The starting design is a 73-residue helical minibinder that lays its first and third helices against the large ribosomal subunit protein eL30 from Nitrososphaerota.

Target sequence: MNIRKELEVISRTGKVTLGFRQSYLSLLNGKSKLVLLAKNCPSNIEKRIYMASKMVGVPIIKTELSSNEIGYILGKPFRVSTLTVLDPGSSNILEEVAPEVE

Starting design: DSDDNREIIRTILRILRKLYYMFRGRPPMQRRIRDLQRELRRLARAGDPSSAEVQAARRRLMRLMDAALDELD

Predicted complex (target, then binder):
């Protein structure tokens, strides 16, 4: 799976939340379908997101992308350590998680 | 809107149920979880929880999940 390419597709055709707070609230609201973490996501944030994701039953991928790279791919002037996918759009990102997470 | 607020409360209740079972055998944490569940069930039955009530519920859940992480670690 090429996560970089899928994020580019999502940025054009889908819906995401960016950053820890928006992502955490989206999970608690039952809106998120997938969580992505930057490889350099701070451990305290990662632990909180993992617990929330587990409680809601939403899969999580720790990517090989830095928070800078994720921000760049999404066309944002800030780092993105955490994001959730609300709508995958035309991407195949959700294909990767269905058989391996459940 | 009020339908979204009710659904958010229901989502929080589902999370609290899983958290409650995770803390089986740990009465103080289970009591905190049950207290929040009781309050939120009242809000869900009363009809129209306000956005302020939903925000307060989310804050309480977030603090409870942080406490849960500390206890498991």
């Amino acid at each position: 799976m090429n996560i970089r390419k899928e994020l580019e597709v999502i940025s054009r055709t889908g819906k995401v939340t960016l950053g820890f707070r928006q992502s955490y609230l989206s999970l608690l609201n039952g809106k998120s379908k997938l969580v992505l973490l930057a490889k350099n996501c701070p451990s305290n944030i990662e632990k909180r997101i993992y617990m929330a994701s587990k409680m809601v039953g939403v899969p999580i991928i720790k990517t090989e992308l830095s928070s800078n790279e994720i921000g760049y791919i999404l066309g944002k002037p800030f780092r993105v350590s955490t994001l959730t996918v609300l709508d995958p759009g035309s991407s195949n990102i959700l294909e990767e998680v269905a058989p391996e997470v459940e | 809107d009020s339908d979204d607020n009710r659904e958010i409360i229901r989502t929080i209740l589902r999370i609290l149920r899983k958290l409650y079972y995770m803390f089986r055998g740990r009465p103080p944490m289970q009591r905190r979880i049950r207290d929040l569940q009781r309050e939120l069930r009242r809000l869900a039955r009363a009809g129209d929880p306000s956005s302020a009530e939903v925000q307060a519920a989310r804050r309480r859940l977030m603090r409870l999940m942080d406490a849960a992480l500390d206890e498991l670690d």

All structures here are model-generated, and the binding effects are computed from them rather than measured.

The binder's Ile15, Leu19, Met22, Leu61, Met62 and Met65 cover a hydrophobic patch that includes the target's Leu28, Met51 and Met55. At one edge, binder Asp66 and Asp73 form salt bridges with target Arg48 and Lys47. Each round mutates the best design so far, called the reference, and is compared with it.

## Round 1: position 61

Problem: What does methionine in place of the binder's Leu61 do?

Solution: Computed binding goes down, so leucine stays. Both side chains rest against target Leu28 from the third helix, and binder Leu69 even adds a contact with target Lys47. The contacts do not explain the loss, though flexible methionine may cost more to hold still.

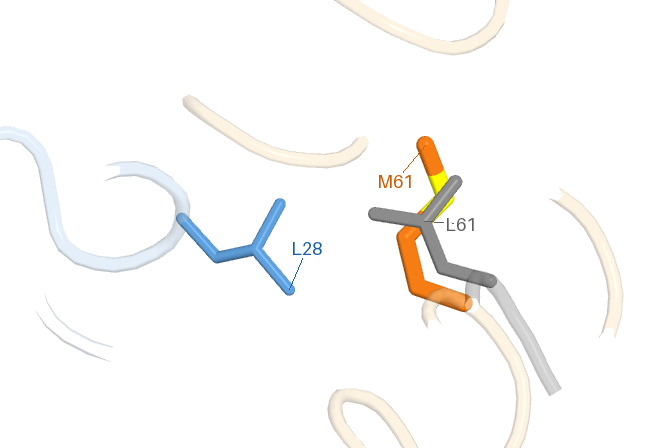
Methionine in place of Leu61 beside target Leu28, with the old side chain gray, the new one orange and the target blue. Here and below, any dashes link polar atoms that lie close in one sampled model; the description keeps to bonds found in a majority of the models.

## Round 2: positions 11 and 69

Problem: How does the binder fare with valine in place of Thr11 and phenylalanine in place of Leu69?

Solution: The pair lowers computed binding and is dropped. Thr11 only grazes target residues 28 to 30, while Leu69 lies against target Arg48 and Met51. The variant cannot be placed reliably. A rigid ring may fit poorly at 69, but either mutation could be responsible.

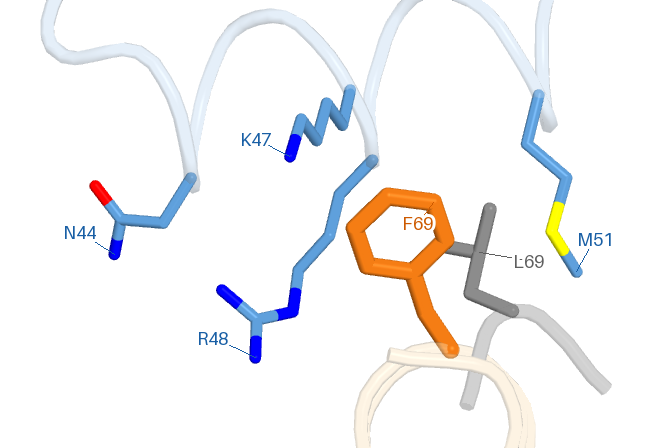
Phenylalanine in place of Leu69, with target Asn44, Lys47, Arg48 and Met51.

## Round 3: position 66

Problem: What happens with glutamate in place of the binder's Asp66?

Solution: Down goes computed binding, and the predicted arrangement becomes uncertain. Asp66, which is kept, forms a salt bridge with target Arg48. Glutamate carries the same charge one carbon farther out, so reach seems to matter as well as charge.

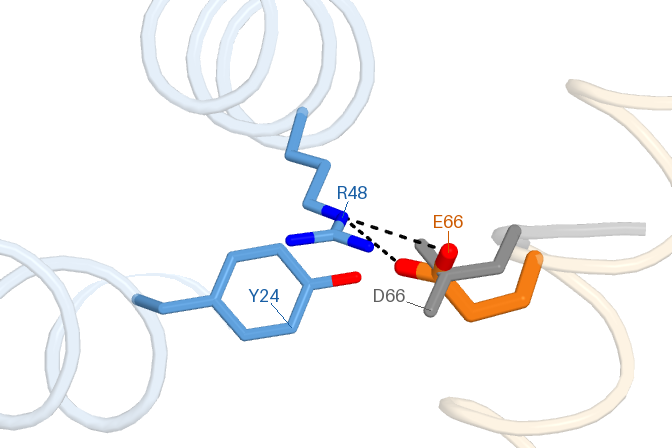
Glutamate in place of Asp66, near target Tyr24 and Arg48.

## Round 4: position 19

Problem: How does phenylalanine in place of the binder's Leu19 affect the interface?

Solution: Computed binding falls, and the reference stands. Leu19 presses on target Met55 from the first helix, whereas the variant has no dependable binding position. Both residues are hydrophobic, which suggests that the ring's size or shape is the trouble.

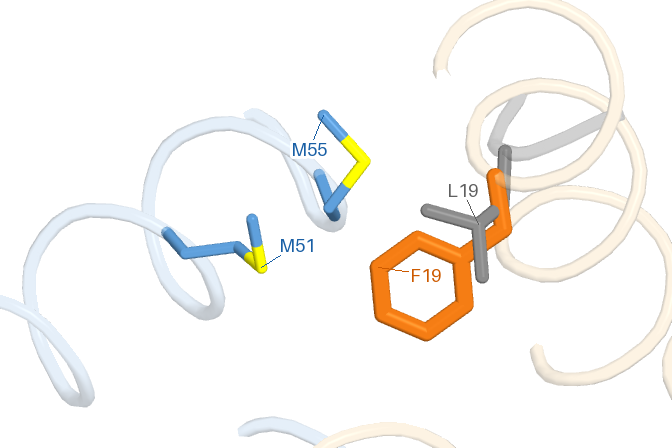
Phenylalanine in place of Leu19, beside target Met51 and Met55.

## Round 5: positions 18 and 66

Problem: What comes of methionine in place of Lys18 and tyrosine in place of Asp66 on the binder?

Solution: Computed binding goes down sharply, and neither is kept. Lys18 leans on target Met55 and hydrogen-bonds to its backbone. Methionine cannot donate that bond, and tyrosine lacks the charge to pair with target Arg48. With no trustworthy structure for the variant, the two possible costs remain entangled.

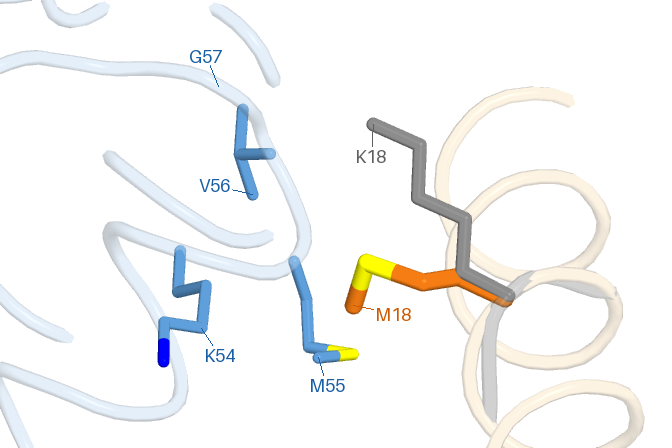
Methionine in place of Lys18, overlaid on the earlier design's pose, with target Lys54, Met55, Val56 and Gly57.

## Round 6: positions 62 and 65

Problem: What do glutamate in place of Met62 and leucine in place of Met65 do for the binder?

Solution: Computed binding goes up by a large margin, making this the new reference. Met62 lay against target Tyr24, Leu25 and Leu28. Glu62 still touches Tyr24 and Leu28 and adds a salt bridge to target Arg21. Position 65 trades contact with target Ala52 for Leu28 while keeping Met51, and binder Arg58 also gains contact with Leu28.

Glutamate plausibly suits this border, with carbons for the hydrophobic patch and a charged tip for the arginine. Leucine may fill the patch more snugly. Since they arrive together, they share the credit.

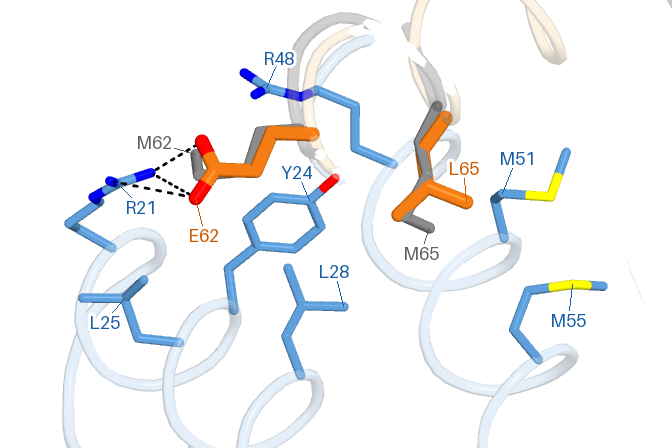
Glutamate in place of Met62 and leucine in place of Met65, with target Arg21, Tyr24, Leu28 and Met51 among their neighbors.

## Round 7: positions 8 and 65

Problem: How does the binder respond to alanine in place of Ile8 and isoleucine in place of Leu65?

Solution: A steep drop in computed binding rules the pair out. Ile8 sits against target Asn29, and Leu65 against target Leu28 and Met51, but the variant's placement is unresolved. Alanine shortens one side chain and isoleucine moves the other's branch toward the backbone, so either could spoil the fit.

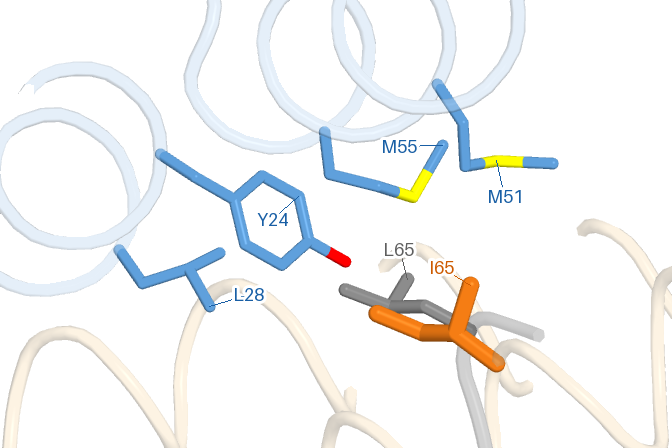
Isoleucine in place of Leu65, overlaid on the earlier design's pose, with target Tyr24, Leu28, Met51 and Met55.

## Round 8: positions 22 and 58

Problem: What follows from isoleucine in place of Met22 and glutamate in place of Arg58 on the binder?

Solution: Computed binding drops a long way, and both are discarded. Met22 touches target Met51, while Arg58 lies along target Leu25 and Leu28 and hydrogen-bonds to Asn29. No convincing complex emerges. Both replacements have less reach, and one reverses a charge, but their effects cannot be separated.

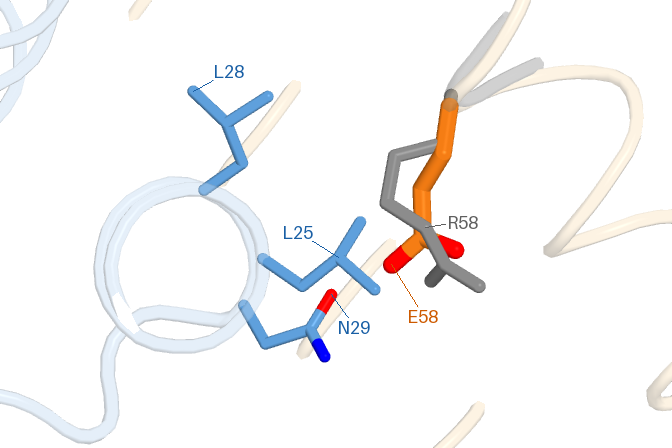
Glutamate in place of Arg58, overlaid on the earlier design's pose, with target Leu25, Leu28 and Asn29.

## Round 9: position 18

Problem: What does arginine in place of the binder's Lys18 change?

Solution: Computed binding holds about level, so lysine remains. Arginine keeps the packing and backbone hydrogen bond with target Met55, and adds a bond to the backbone of target Lys54. Either long, positive side chain appears able to serve the end of this target helix.

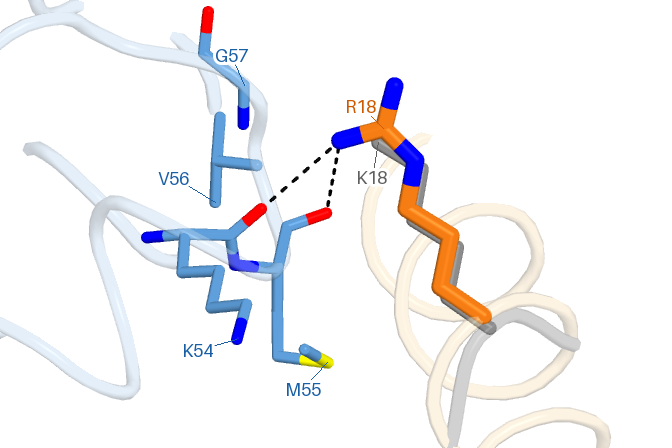
Arginine in place of Lys18, with target Lys54, Met55, Val56 and Gly57.

## Round 10: position 66

Problem: What is the effect of proline in place of the binder's Asp66?

Solution: Computed binding goes far down, with no reliable pose, and aspartate stays. Proline cannot form the salt bridge to target Arg48. It also lacks the backbone hydrogen that a helix uses for bonding, so it may distort the third helix too.

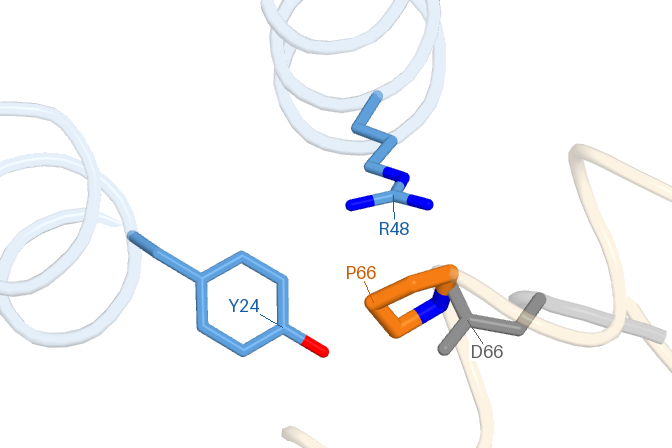
Proline in place of Asp66, near target Tyr24 and Arg48.

## Round 11: positions 12 and 62

Problem: Where do lysine in place of Ile12 and asparagine in place of Glu62 leave the binder?

Solution: They bring computed binding down heavily and are set aside. Ile12 just brushes target Leu28, and Glu62 pairs with target Arg21. The variant's contacts are uncertain. Lysine puts a charge near the hydrophobic patch and asparagine removes the arginine's charged partner, so both are suspects.

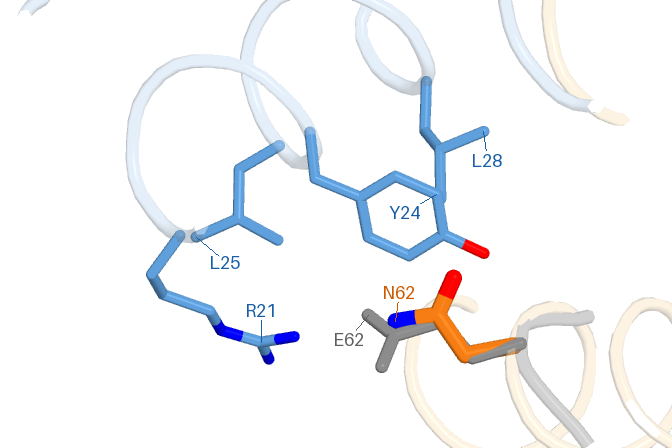
Asparagine in place of Glu62, overlaid on the earlier design's pose, with target Arg21, Tyr24, Leu25 and Leu28.

## Round 12: position 12

Problem: What happens with phenylalanine in place of the binder's Ile12?

Solution: Computed binding goes up, and this design becomes the reference. Where isoleucine hardly reached target Leu28, phenylalanine rests against it, although binder Leu61 loses its own contact there. The larger ring probably covers that hydrophobic side chain well enough to outweigh the loss.

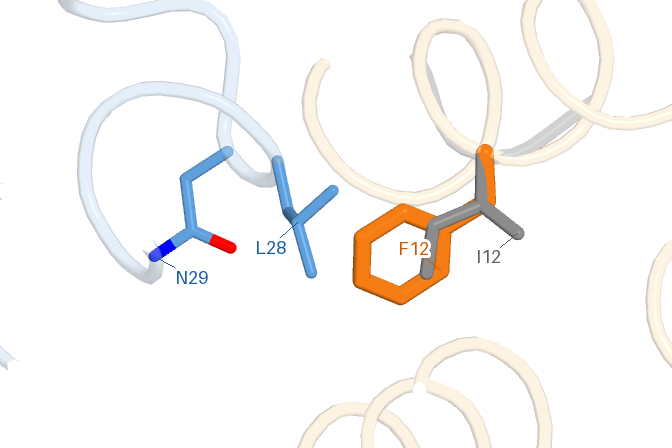
Phenylalanine in place of Ile12, beside target Leu28 and Asn29.

## Round 13: positions 33 and 55

Problem: How does the binder do with valine in place of Ile33 and arginine in place of Gln55?

Solution: Computed binding is essentially unchanged, and the pair is not adopted. Neither position, on the second and third helices respectively, has a lasting target contact before or after. Elsewhere, binder Thr11, Met22 and Leu69 pick up target Gly30, Met55 and Lys47, to no evident benefit.

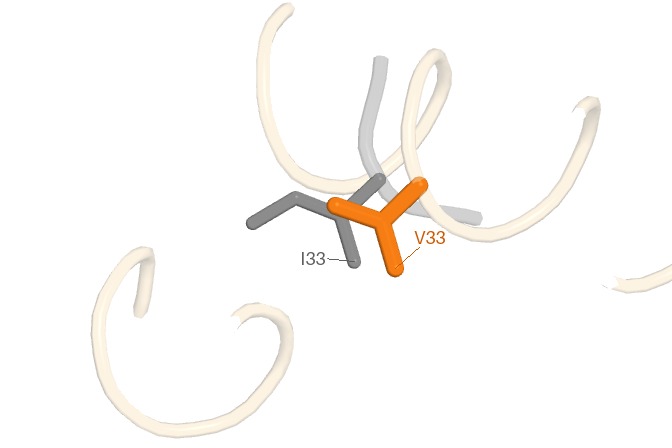
Valine in place of Ile33, with no target residue close enough to draw.

## Round 14: positions 12 and 62

Problem: What results from isoleucine in place of Phe12 and arginine in place of Glu62 on the binder?

Solution: Computed binding goes down steeply, so both are rejected. The reference has Phe12 on target Leu28 and Glu62 paired with target Arg21, while this variant has no settled pose. Restoring isoleucine undoes round 12, but that earlier design still had a well-defined interface. It differs from this one only at 62, implicating the arginine, probably through repulsion from Arg21.

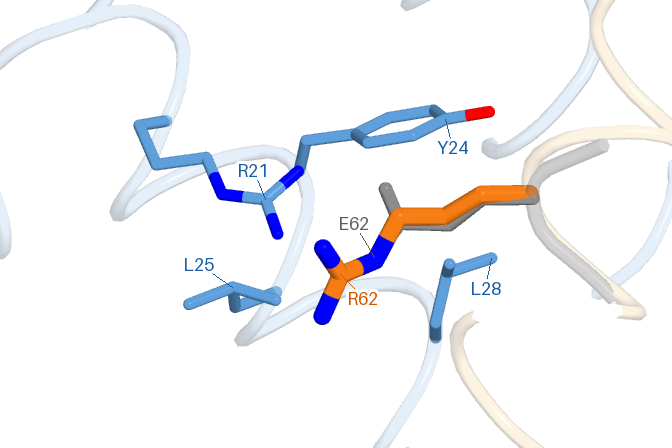
Arginine in place of Glu62, overlaid on the earlier design's pose, with target Arg21, Tyr24, Leu25 and Leu28.

## Round 15: positions 68 and 69

Problem: What do aspartate in place of Ala68 and alanine in place of Leu69 mean for the binder?

Solution: The result is a large fall in computed binding, and the reference holds. Ala68 skims target Met51, and Leu69 covers target Arg48 and Met51. The variant cannot be positioned with confidence. A charge beside methionine, the loss of leucine's bulk, or both could be at fault.

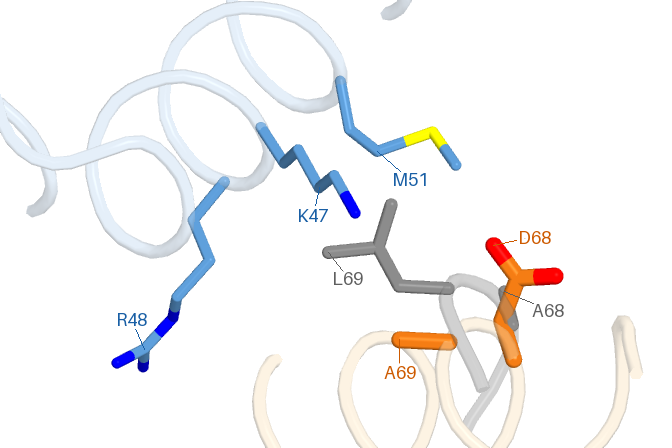
Aspartate in place of Ala68 and alanine in place of Leu69, overlaid on the earlier design's pose, with target Lys47, Arg48 and Met51.

## Round 16: position 65

Problem: How does tyrosine in place of the binder's Leu65 play out?

Solution: Computed binding plunges, and leucine is retained. Leu65 meets target Leu28 within the hydrophobic patch, but tyrosine yields no dependable arrangement. Since methionine and leucine both fit here, a broad ring with a polar tip is probably too much for the space.

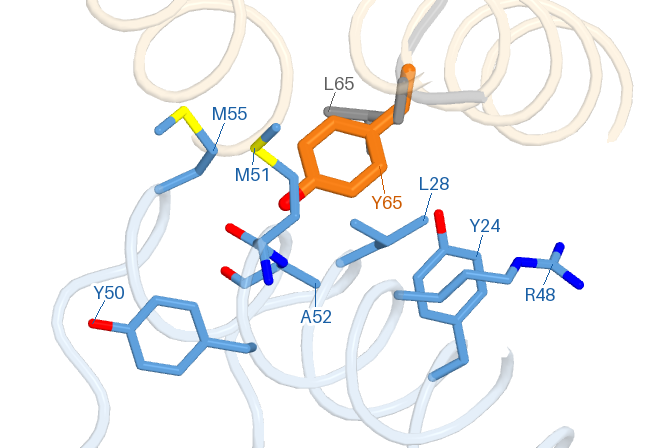
Tyrosine in place of Leu65, overlaid on the earlier design's pose, among target residues including Tyr24, Leu28, Met51 and Met55.

## Round 17: position 18

Problem: With Phe12 now present, what does arginine in place of the binder's Lys18 do?

Solution: Again computed binding barely moves, and lysine stays. Arginine preserves both interactions with target Met55, this time adding a backbone hydrogen bond to target Val56. Binder Thr11 and Met22 also gain contacts with target Gly30 and Met55. Extra contacts need not mean stronger predicted binding.

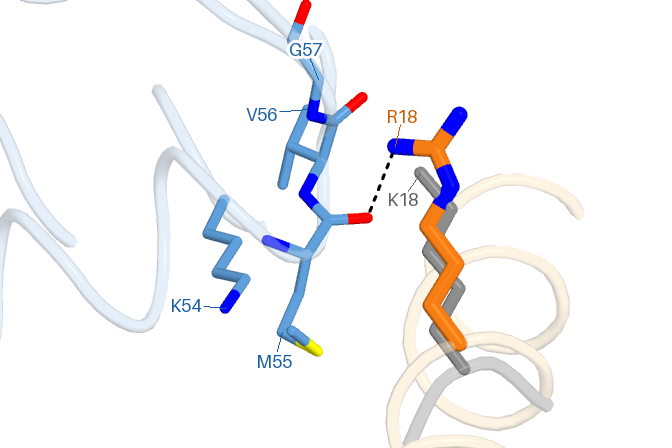
Arginine in place of Lys18, beside target Lys54, Met55, Val56 and Gly57.

## Round 18: position 44

Problem: What comes of leucine in place of the binder's Ala44?

Solution: Computed binding stays much the same, as does the reference. Neither side chain makes steady contact with the target from this spot on the second helix, so the added bulk presumably has nothing to grip.

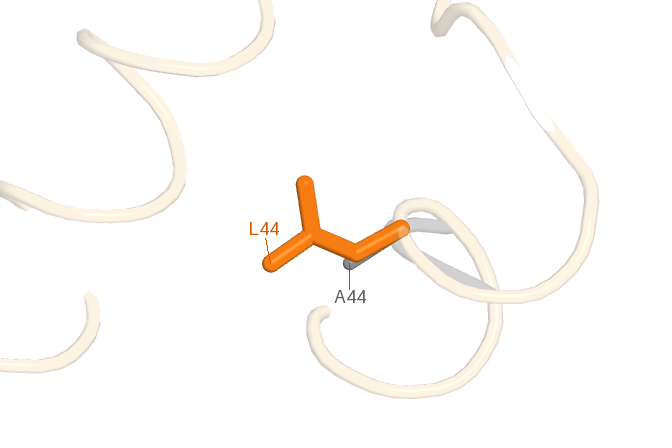
Leucine in place of Ala44, with no target residue near enough to show.

## Round 19: position 73

Problem: What does glutamine in place of the binder's Asp73 do?

Solution: There is no real change in computed binding, and aspartate is kept. Its salt bridge with target Lys47 gives way to a glancing touch. At the loose end of the chain, that charge pair may be too mobile or exposed to contribute much.

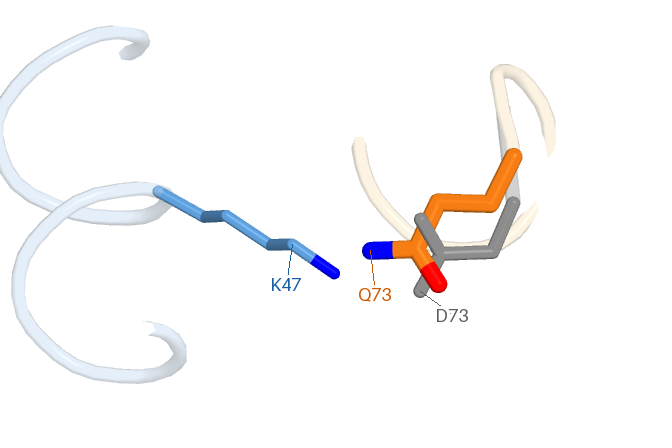
Glutamine in place of Asp73, next to target Lys47.

## What this target wants from a binder

The best design is the reference from round 12, carrying Phe12, Glu62 and Leu65. Its computed binding is far above that of the start, and its interface is confidently predicted.

Final design: DSDDNREIIRTFLRILRKLYYMFRGRPPMQRRIRDLQRELRRLARAGDPSSAEVQAARRRLERLLDAALDELD

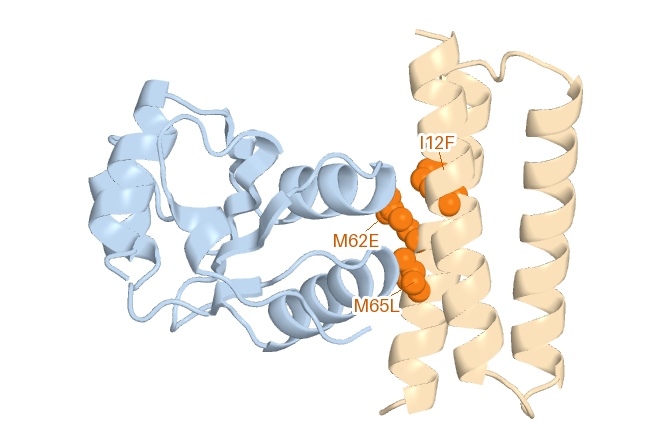
The final complex, with the target pale blue, the binder pale orange and the side chains that differ from the start as orange spheres.

The predictions favor closely fitted hydrophobic cover for the target's Leu28, Met51 and Met55, supplied by the binder's Phe12, Ile15, Leu19, Leu65 and Leu69. An aromatic ring helps at 12, where isoleucine makes little contact. Rings are disfavored at 19 and 65, and possibly at 69, which was only mutated in pairs.

Around that patch, the predictions favor acidic binder residues facing the target's arginines: glutamate at 62 for Arg21 and aspartate at 66 for Arg48. Position 18 takes lysine or arginine, either of which hydrogen-bonds to the backbone of target Met55. Binder Asp4 also pairs with target Lys31, though its contribution is untested, while the salt bridge from Asp73 appears dispensable.

The changes to avoid, by these predictions, are a positive charge at 62, a longer acid or proline at 66, and methionine at 61. The mutations tried away from the interface, at 33, 44 and 55, make little computed difference.